# Substitutions in a minibinder against a Cardinium protein

The target was a 4'-phosphopantetheinyl transferase domain-containing protein from unclassified Candidatus Cardinium, possibly a single domain of it.

Target sequence: MSIYSFYAHSLTSFVLLRSVELSIVELKAQLNPLLTACFNDCLISSNEKIRQSLSVRLALQELLKQLGLPIVLLVKDENGRPFLKNDNLHISFSHTRYLVSVALSTAFQVGIDIETTRPQLAVVQSKILTKEESEHVGNSLDKLAIYWCAKEALYKCLMNQQSCNFQKIFVEPFQLQIEGHILAHFSGKKYLMHYKRIDCDINKPPHFCVCCEGHT

Starting binder: MTLEEKEDRAAEDFRLALYDLMKDEYNRYPGDYSEEVIEEAAREVNKIYREYKARLAELRREARQ

Modelled complex:
């Protein structure tokens, strides 16, 4: 099992992606107890969800190691959102069937989301995009995945601060590339985001990962 | 709570339900792009959306009383 990607979103924010390949036993053996102390897999009926939850914790452990930061207690708030018991470290998790992702910021709230491009995603387009955004997306599943991730990453970034209706978030048009920056508007503020295409093994769909810092 | 605040919370509940549905859909049918799978996803999304719209209508009706 290897790290698929590790990169800086900004001077203060970093992203790490890992594959979901290790067994539950292997994951528990590699994880520092501070990252599993509040994890109760006895109440989770799906082994796949357990593996995803443990894999993203391993991604966080590796990200902390890469940054030379201490491992501290990982907990969840009343809404199930993860945070570290260190007021200066901000995290966000996301996953697909194949990958897990973690973002960490030393300065700002941070949000991350990762998605595959797939036809089923098109069924949500009119429910989450404005008319202008839908015109820009057209039939591009890649752009649709990025728009979805951007709105979800922004929501995670603003957590516990504002209710968020996806129709009230506007993402500006952009030229699709392997990676780039995009701007989102919400409540009169602008949020700079970074998206990146993550190519997996042959026969797996491409992924897009979007990260957002909670400052304007 | 104002009507706007109640509506925003309903939209947030819809967002969460939609997000969970699409993550679970992907786990059930990885790589399956058949019309049947796409139509099932559409039916499930439309069900959640109709529930959300019904909730909005209820909130607006209550606010007029």
């Amino acid at each position: 099992m290897s790290i698929y990607s590790f990169y800086a979103h900004s001077l203060t924010s970093f992203v790490l992606l890992r594959s979901v390949e290790l067994s539950i036993v292997e994951l528990k053996a590699q994880l520092n107890p501070l990252l599993t102390a509040c994890f109760n897999d006895c109440l989770i009926s799906s082994n796949e969800k357990i593996r995803q939850s443990l894999s993203v914790r391993l991604a966080l452990q590796e990200l902390l190691k890469q940054l030379g930061l201490p491992i501290v207690l990982l907990v969840k708030d009343e809404n199930g959102r993860p945070f570290l018991k260190n007021d200066n470290l901000h995290i966000s998790f996301s996953h697909t069937r194949y990958l897990v992702s973690v973002a960490l910021s030393t300065a700002f709230q941070v949000g991350i989301d990762i998605e595959t491009t797939r036809p089923q995603l098109a069924v949500v387009q009119s429910k989450i995009l404005t008319k202008e955004e839908s015109e820009h997306v057209g039939n591009s599943l890649d752009k649709l995945a990025i728009y979805w991730c951007a709105k979800e990453a922004l929501y995670k970034c603003l957590m516990n601060q504002q209710s968020c209706n996806f129709q009230k978030i506007f993402v500006e048009p952009f030229q699709l590339q392997i990676e780039g920056h995009i701007l989102a508007h919400f409540s009169g503020k602008k949020y700079l985001m970074h998206y990146k295409r993550i190519d997996c093994d042959i026969n797996k769909p491409p992924h897009f990962c979007v990260c957002c810092e909670g400052h304007t | 709570m104002t009507l706007e605040e109640k509506e925003d919370r309903a939209a947030e509940d819809f967002r969460l339900a939609l997000y969970d549905l699409m993550k679970d859909e992907y786990n059930r049918y990885p790589g399956d792009y058949s019309e049947e799978v796409i139509e099932e996803a559409a039916r499930e999304v439309n069900k959640i959306y109709r529930e959300y719209k019904a909730r909005l209508a209820e909130l607006r009706r209550e606010a007029r009383q």

Every structure and outcome described here was predicted by a model, and none was measured.

## 1. Binder positions 12 and 26

With phenylalanine in place of both Glu12 and Tyr26, the variant scored far below the starting design, which remained the parent. In the first helix, Glu12 had hydrogen-bonded to target Tyr155, a bond phenylalanine's side chain cannot make. Loop residue Tyr26 had rested against target Arg97, Tyr98, Thr116 and Arg118. The variant could not be placed reliably, so its contacts were unknown.

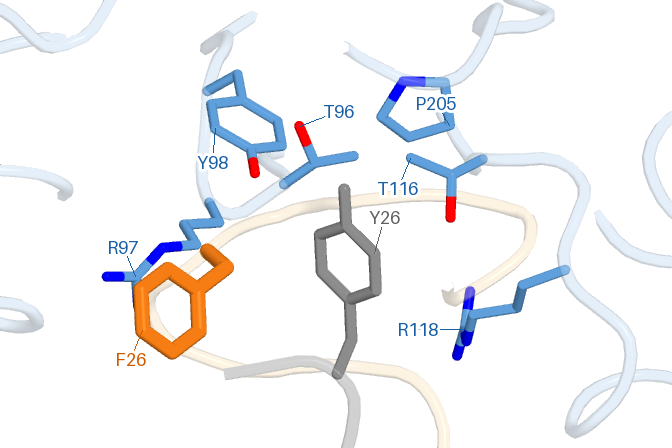
Phenylalanine (orange) in place of Tyr26 (gray), overlaid on the parent's pose, with target residues including Arg97, Tyr98 and Arg118 in blue. Dashes in these pictures mark polar contacts in a single prediction; the discussion ignores those that don't recur across predictions.

## 2. Binder positions 19 and 33

Phenylalanine in place of Tyr19 and aspartate in place of Tyr33 improved predicted binding. Phe19, in the first helix, gave up a hydrogen bond to target Asp113 but stayed against Trp148 and Glu152, suggesting that the ring mattered more than the hydroxyl. In the loop, Asp33 kept target Pro119 and lost Arg118. Binder Asp8 also gained a hydrogen bond to target Asn165. Neither substitution could be credited alone, and both entered the new parent.

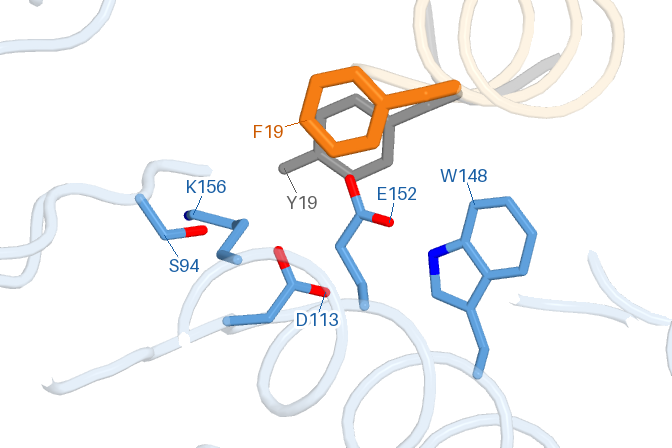
Phenylalanine in place of Tyr19, with target Asp113, Trp148 and Glu152.

## 3. Binder positions 15 and 52

Lysine in place of Arg15, with glutamate in place of Tyr52, was strongly disfavored by the calculation. Arg15 had formed a salt bridge with target Glu152 and lain against Tyr155 and Phe166, while Tyr52, in the second helix, met target Gln167. Lysine keeps the charge but lacks the flat guanidinium group that suits aromatic neighbors. Without a dependable pose, that explanation remained tentative.

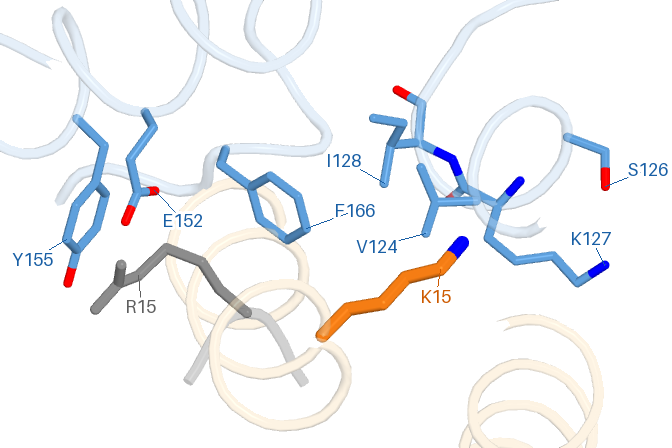
Lysine in place of Arg15, overlaid on the parent's pose near target Glu152, Tyr155 and Phe166.

## 4. Binder positions 7 and 27

Predicted affinity increased with leucine in place of Glu7 and aspartate in place of Asn27. Position 7 only grazed target Asn165, before and after. Asn27 had brushed target Arg118, whereas Asp27 formed a salt bridge with Arg97, despite lying near the like-charged Glu48. Binder Arg28 and Tyr29 gained contacts too. The new charge pair plausibly anchored the loop, though its effect was not isolated. This variant became the parent.

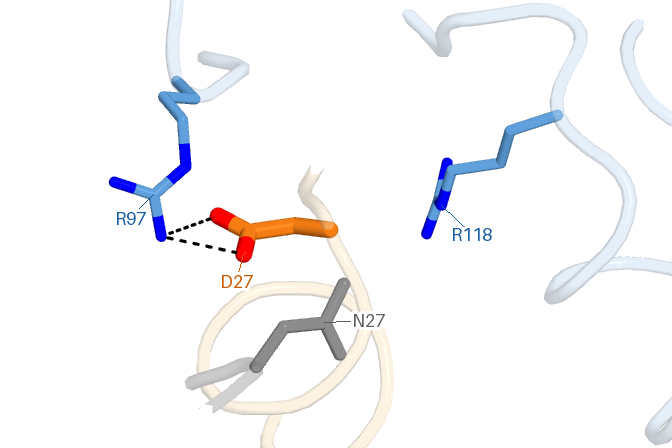
Aspartate in place of Asn27 near target Arg97 and Arg118, with the old binder overlaid on the new pose.

## 5. Binder positions 26 and 49

Phenylalanine in place of Tyr26 and glutamate in place of Tyr49 sharply reduced predicted binding. Position 26 lost its hydrogen bond to target Arg118, which involved backbone, and moved from Gln120 toward Arg97. Glu49, in the second helix, added a salt bridge to target Lys127, but binder Leu18 left target Val124 and Trp148. The added charge pair may have been worth less than the lost nonpolar contact.

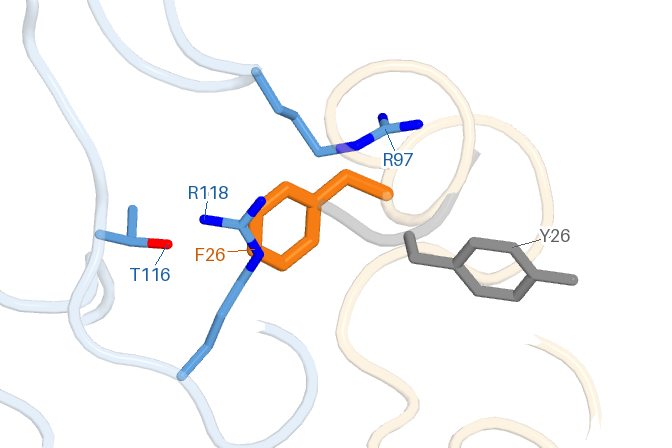
Phenylalanine in place of Tyr26 near target Arg97 and Arg118, with the old binder overlaid on the new pose.

## 6. Binder positions 12 and 26

A variant with methionine in place of Glu12 and phenylalanine in place of Tyr26 scored far below the parent. Met12 left target Tyr155 for Gln161, and Phe26 stayed near Arg118 without the hydrogen bond. Binder Asp8 also lost its bonds to target Ser163 and Asn165, so polar anchoring appeared to weaken in both helix and loop.

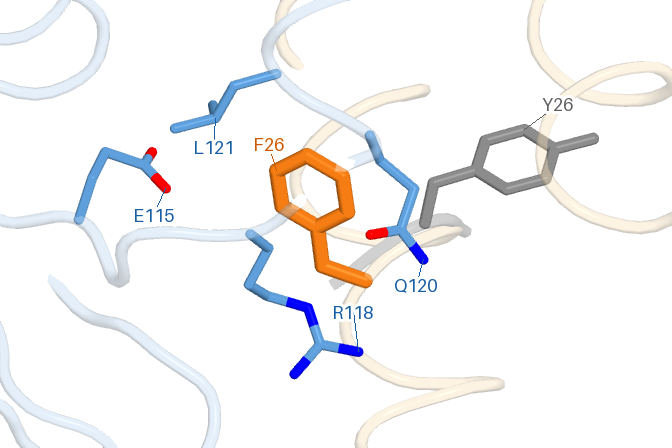
Phenylalanine in place of Tyr26, with target Arg118 and Gln120.

## 7. Binder positions 26 and 42

Predicted affinity decreased with phenylalanine in place of Tyr26 and glutamate in place of Ala42. Phe26 kept target Gln120 but again lost the Arg118 bond. Glu42, in the second helix, still touched target Val123, whose hydrocarbon side chain offers a charge no partner. The binder's Asp27 salt bridge also disappeared, which may have contributed.

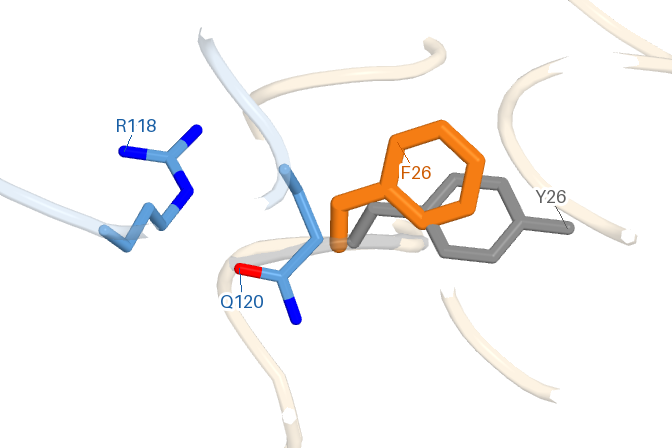
Phenylalanine in place of Tyr26, beside target Arg118 and Gln120.

## 8. Binder positions 14 and 29

The calculation strongly disfavored leucine in place of Phe14 combined with asparagine in place of Tyr29. Phe14 had met target Gln167, while Tyr29 covered target Arg118 and Pro119 and made a backbone hydrogen bond with Tyr98. Both replacements offered less flat surface, a possible cause, but the variant's position was too uncertain to interpret.

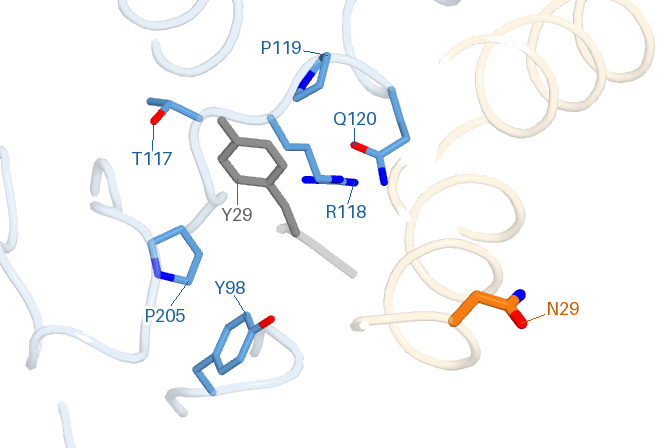
Asparagine in place of Tyr29, overlaid on the parent's pose near target Tyr98, Arg118 and Pro119.

## 9. Binder positions 12 and 49

Methionine in place of Glu12 and glutamate in place of Tyr49 reduced predicted binding. Met12 touched target Tyr155 and Cys164 without a hydrogen bond, and Glu49 again paired with target Lys127. The binder shifted, breaking the salt bridge from its Glu4 to target Lys168 and both hydrogen bonds from its Asp8. The new charge pair apparently did not compensate.

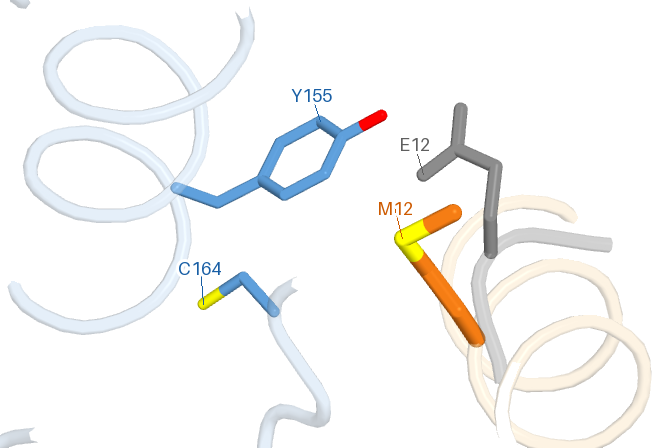
Methionine in place of Glu12, with target Tyr155 and Cys164.

## 10. Binder positions 26 and 31

With phenylalanine in place of Tyr26 and aspartate in place of Gly31, the design scored below the parent. Position 31 had no lasting target contact in either form, although losing glycine can restrict a loop. Phe26 met target Gln120 and Val123 without the Arg118 bond, and binder Met22 lost those same two neighbors. Phe26 had accompanied repeated losses, suggesting that tyrosine suited this loop better, but it was never tested alone.

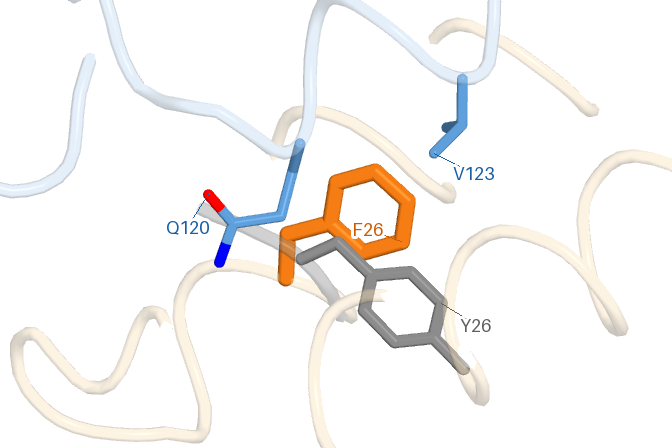
Phenylalanine in place of Tyr26, with target Gln120 and Val123.

## 11. Binder positions 14 and 52

Predicted affinity decreased steeply with valine in place of Phe14 and alanine in place of Tyr52. Both rings, one from each helix, had lain against target Gln167. Smaller side chains might have left it uncovered, though no reliable arrangement emerged to confirm this.

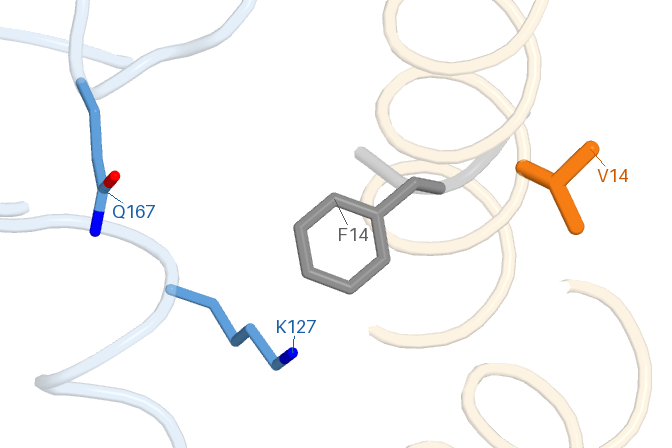
Valine in place of Phe14, with target Lys127 and Gln167.

## 12. Binder positions 22 and 29

Valine in place of Met22 and asparagine in place of Tyr29 greatly reduced predicted binding. Met22, late in the first helix, had reached target Gln120, Leu121, Val123, Val124 and Trp148 and made a backbone hydrogen bond with Arg118. The short, branched valine kept only Trp148, and Asn29 merely skimmed target Gln120. Both positions probably needed their bulk to cover this surface.

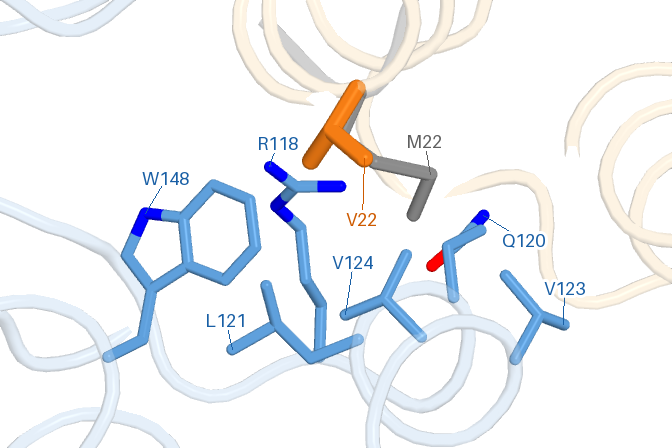
Valine in place of Met22, with target Leu121, Val123, Val124 and Trp148.

## 13. Binder positions 23 and 52

Histidine in place of Lys23, together with glutamine in place of Tyr52, scored far below the parent. Lys23 had bonded to the backbone of target His95 and Ile114 and formed a salt bridge with Glu115. Histidine is shorter and mostly neutral, so it seemed unlikely to do the same. The variant also lacked the ring beside target Gln167, and its uncertain placement left the cause unresolved.

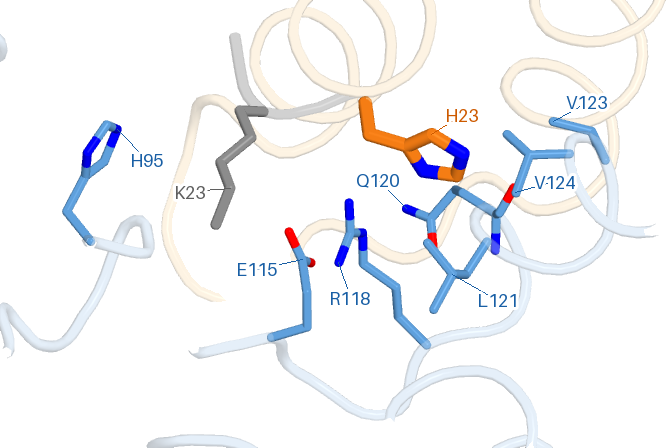
Histidine in place of Lys23, overlaid on the parent's pose near target His95 and Glu115.

## 14. Binder positions 15 and 42

Isoleucine in place of Arg15 and tyrosine in place of Ala42 were heavily disfavored by the calculation. Ile15 touched target Ile128 and Phe166 but lost Tyr155 and the Glu152 salt bridge. Tyr42, like alanine, met only target Val123. Since the lysine variant had also fared poorly, arginine's shape may have mattered along with its charge, though both variants carried a second substitution.

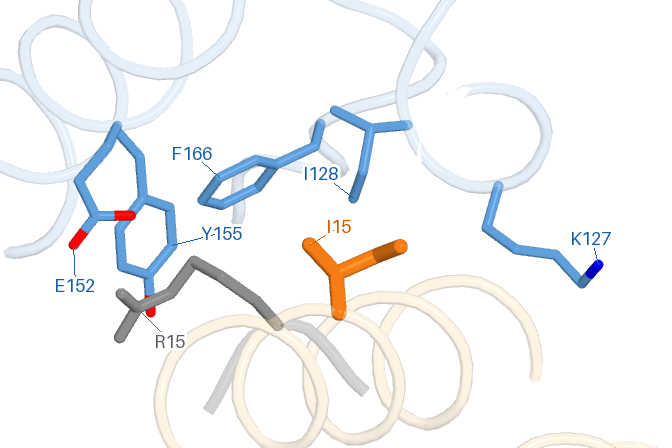
Isoleucine in place of Arg15, with target Ile128, Glu152, Tyr155 and Phe166.

## 15. Binder positions 23 and 27

Predicted affinity decreased with arginine in place of Lys23 and glutamate in place of Asp27. Both charges were preserved, yet both salt bridges vanished. Arg23 only brushed target His95, and Glu27 made glancing contact with target Gln52 and Arg97. These sites appeared sensitive to side-chain length and shape.

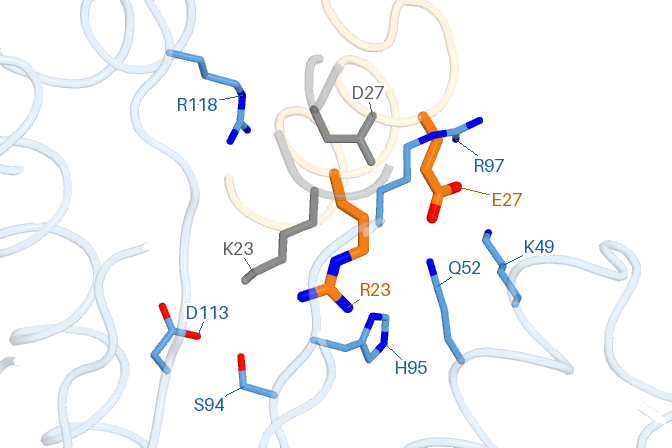
Arginine in place of Lys23 and glutamate in place of Asp27, with target His95, Arg97 and Asp113.

## 16. Binder positions 12 and 29

Valine in place of Glu12 and tryptophan in place of Tyr29 scored far below the parent. Val12 touched target Tyr155 but lost the hydrogen bond. Trp29 left target Tyr98, Arg118 and Pro119 and just grazed Gln120. As asparagine had also lost these contacts, the loop seemed to need tyrosine's particular fit.

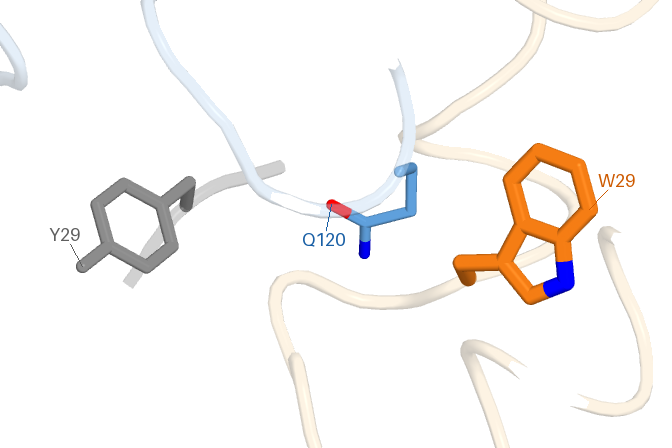
Tryptophan in place of Tyr29 near target Gln120, with the old binder overlaid on the new pose.

## The resulting design and the target's preferences

Variant 4 was the best overall, scoring above the starting design with a confidently predicted interface. It carried leucine in place of Glu7, phenylalanine in place of Tyr19, aspartate in place of Asn27 and aspartate in place of Tyr33.

Final binder: MTLEEKLDRAAEDFRLALFDLMKDEYDRYPGDDSEEVIEEAAREVNKIYREYKARLAELRREARQ

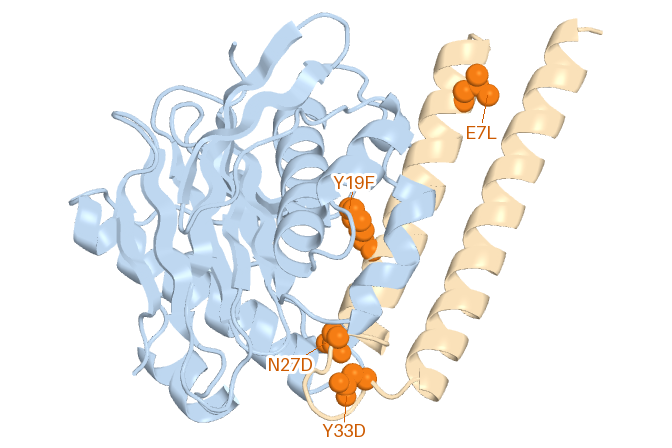
The final complex, with the target in pale blue, the binder in pale orange and the substituted side chains as orange spheres.

Because substitutions came in pairs, preferences at single positions were inferences. The predictions favored a nonpolar center, with binder Leu18, Phe19 and the long Met22 around target Trp148 and Val124, and a small Ala42 against target Val123. Around it they favored closely fitted polar pairs: binder Arg15 with target Glu152, Lys23 with Glu115, Asp27 with Arg97, Glu12 with Tyr155, and Glu4 and Asp8 with Lys168. Aromatic rings completed the interface, with binder Tyr26 and Tyr29 near target Arg118, Phe14 and Tyr52 at Gln167, and Tyr49 at Lys127.

The predictions argued against nonpolar residues at binder position 12, smaller ones at 14, 22 and 52, and glutamate at 49 despite its salt bridge. Even conservative replacements at 15, 23, 26, 27 and 29 appeared only in disfavored variants once the favored residue was in place.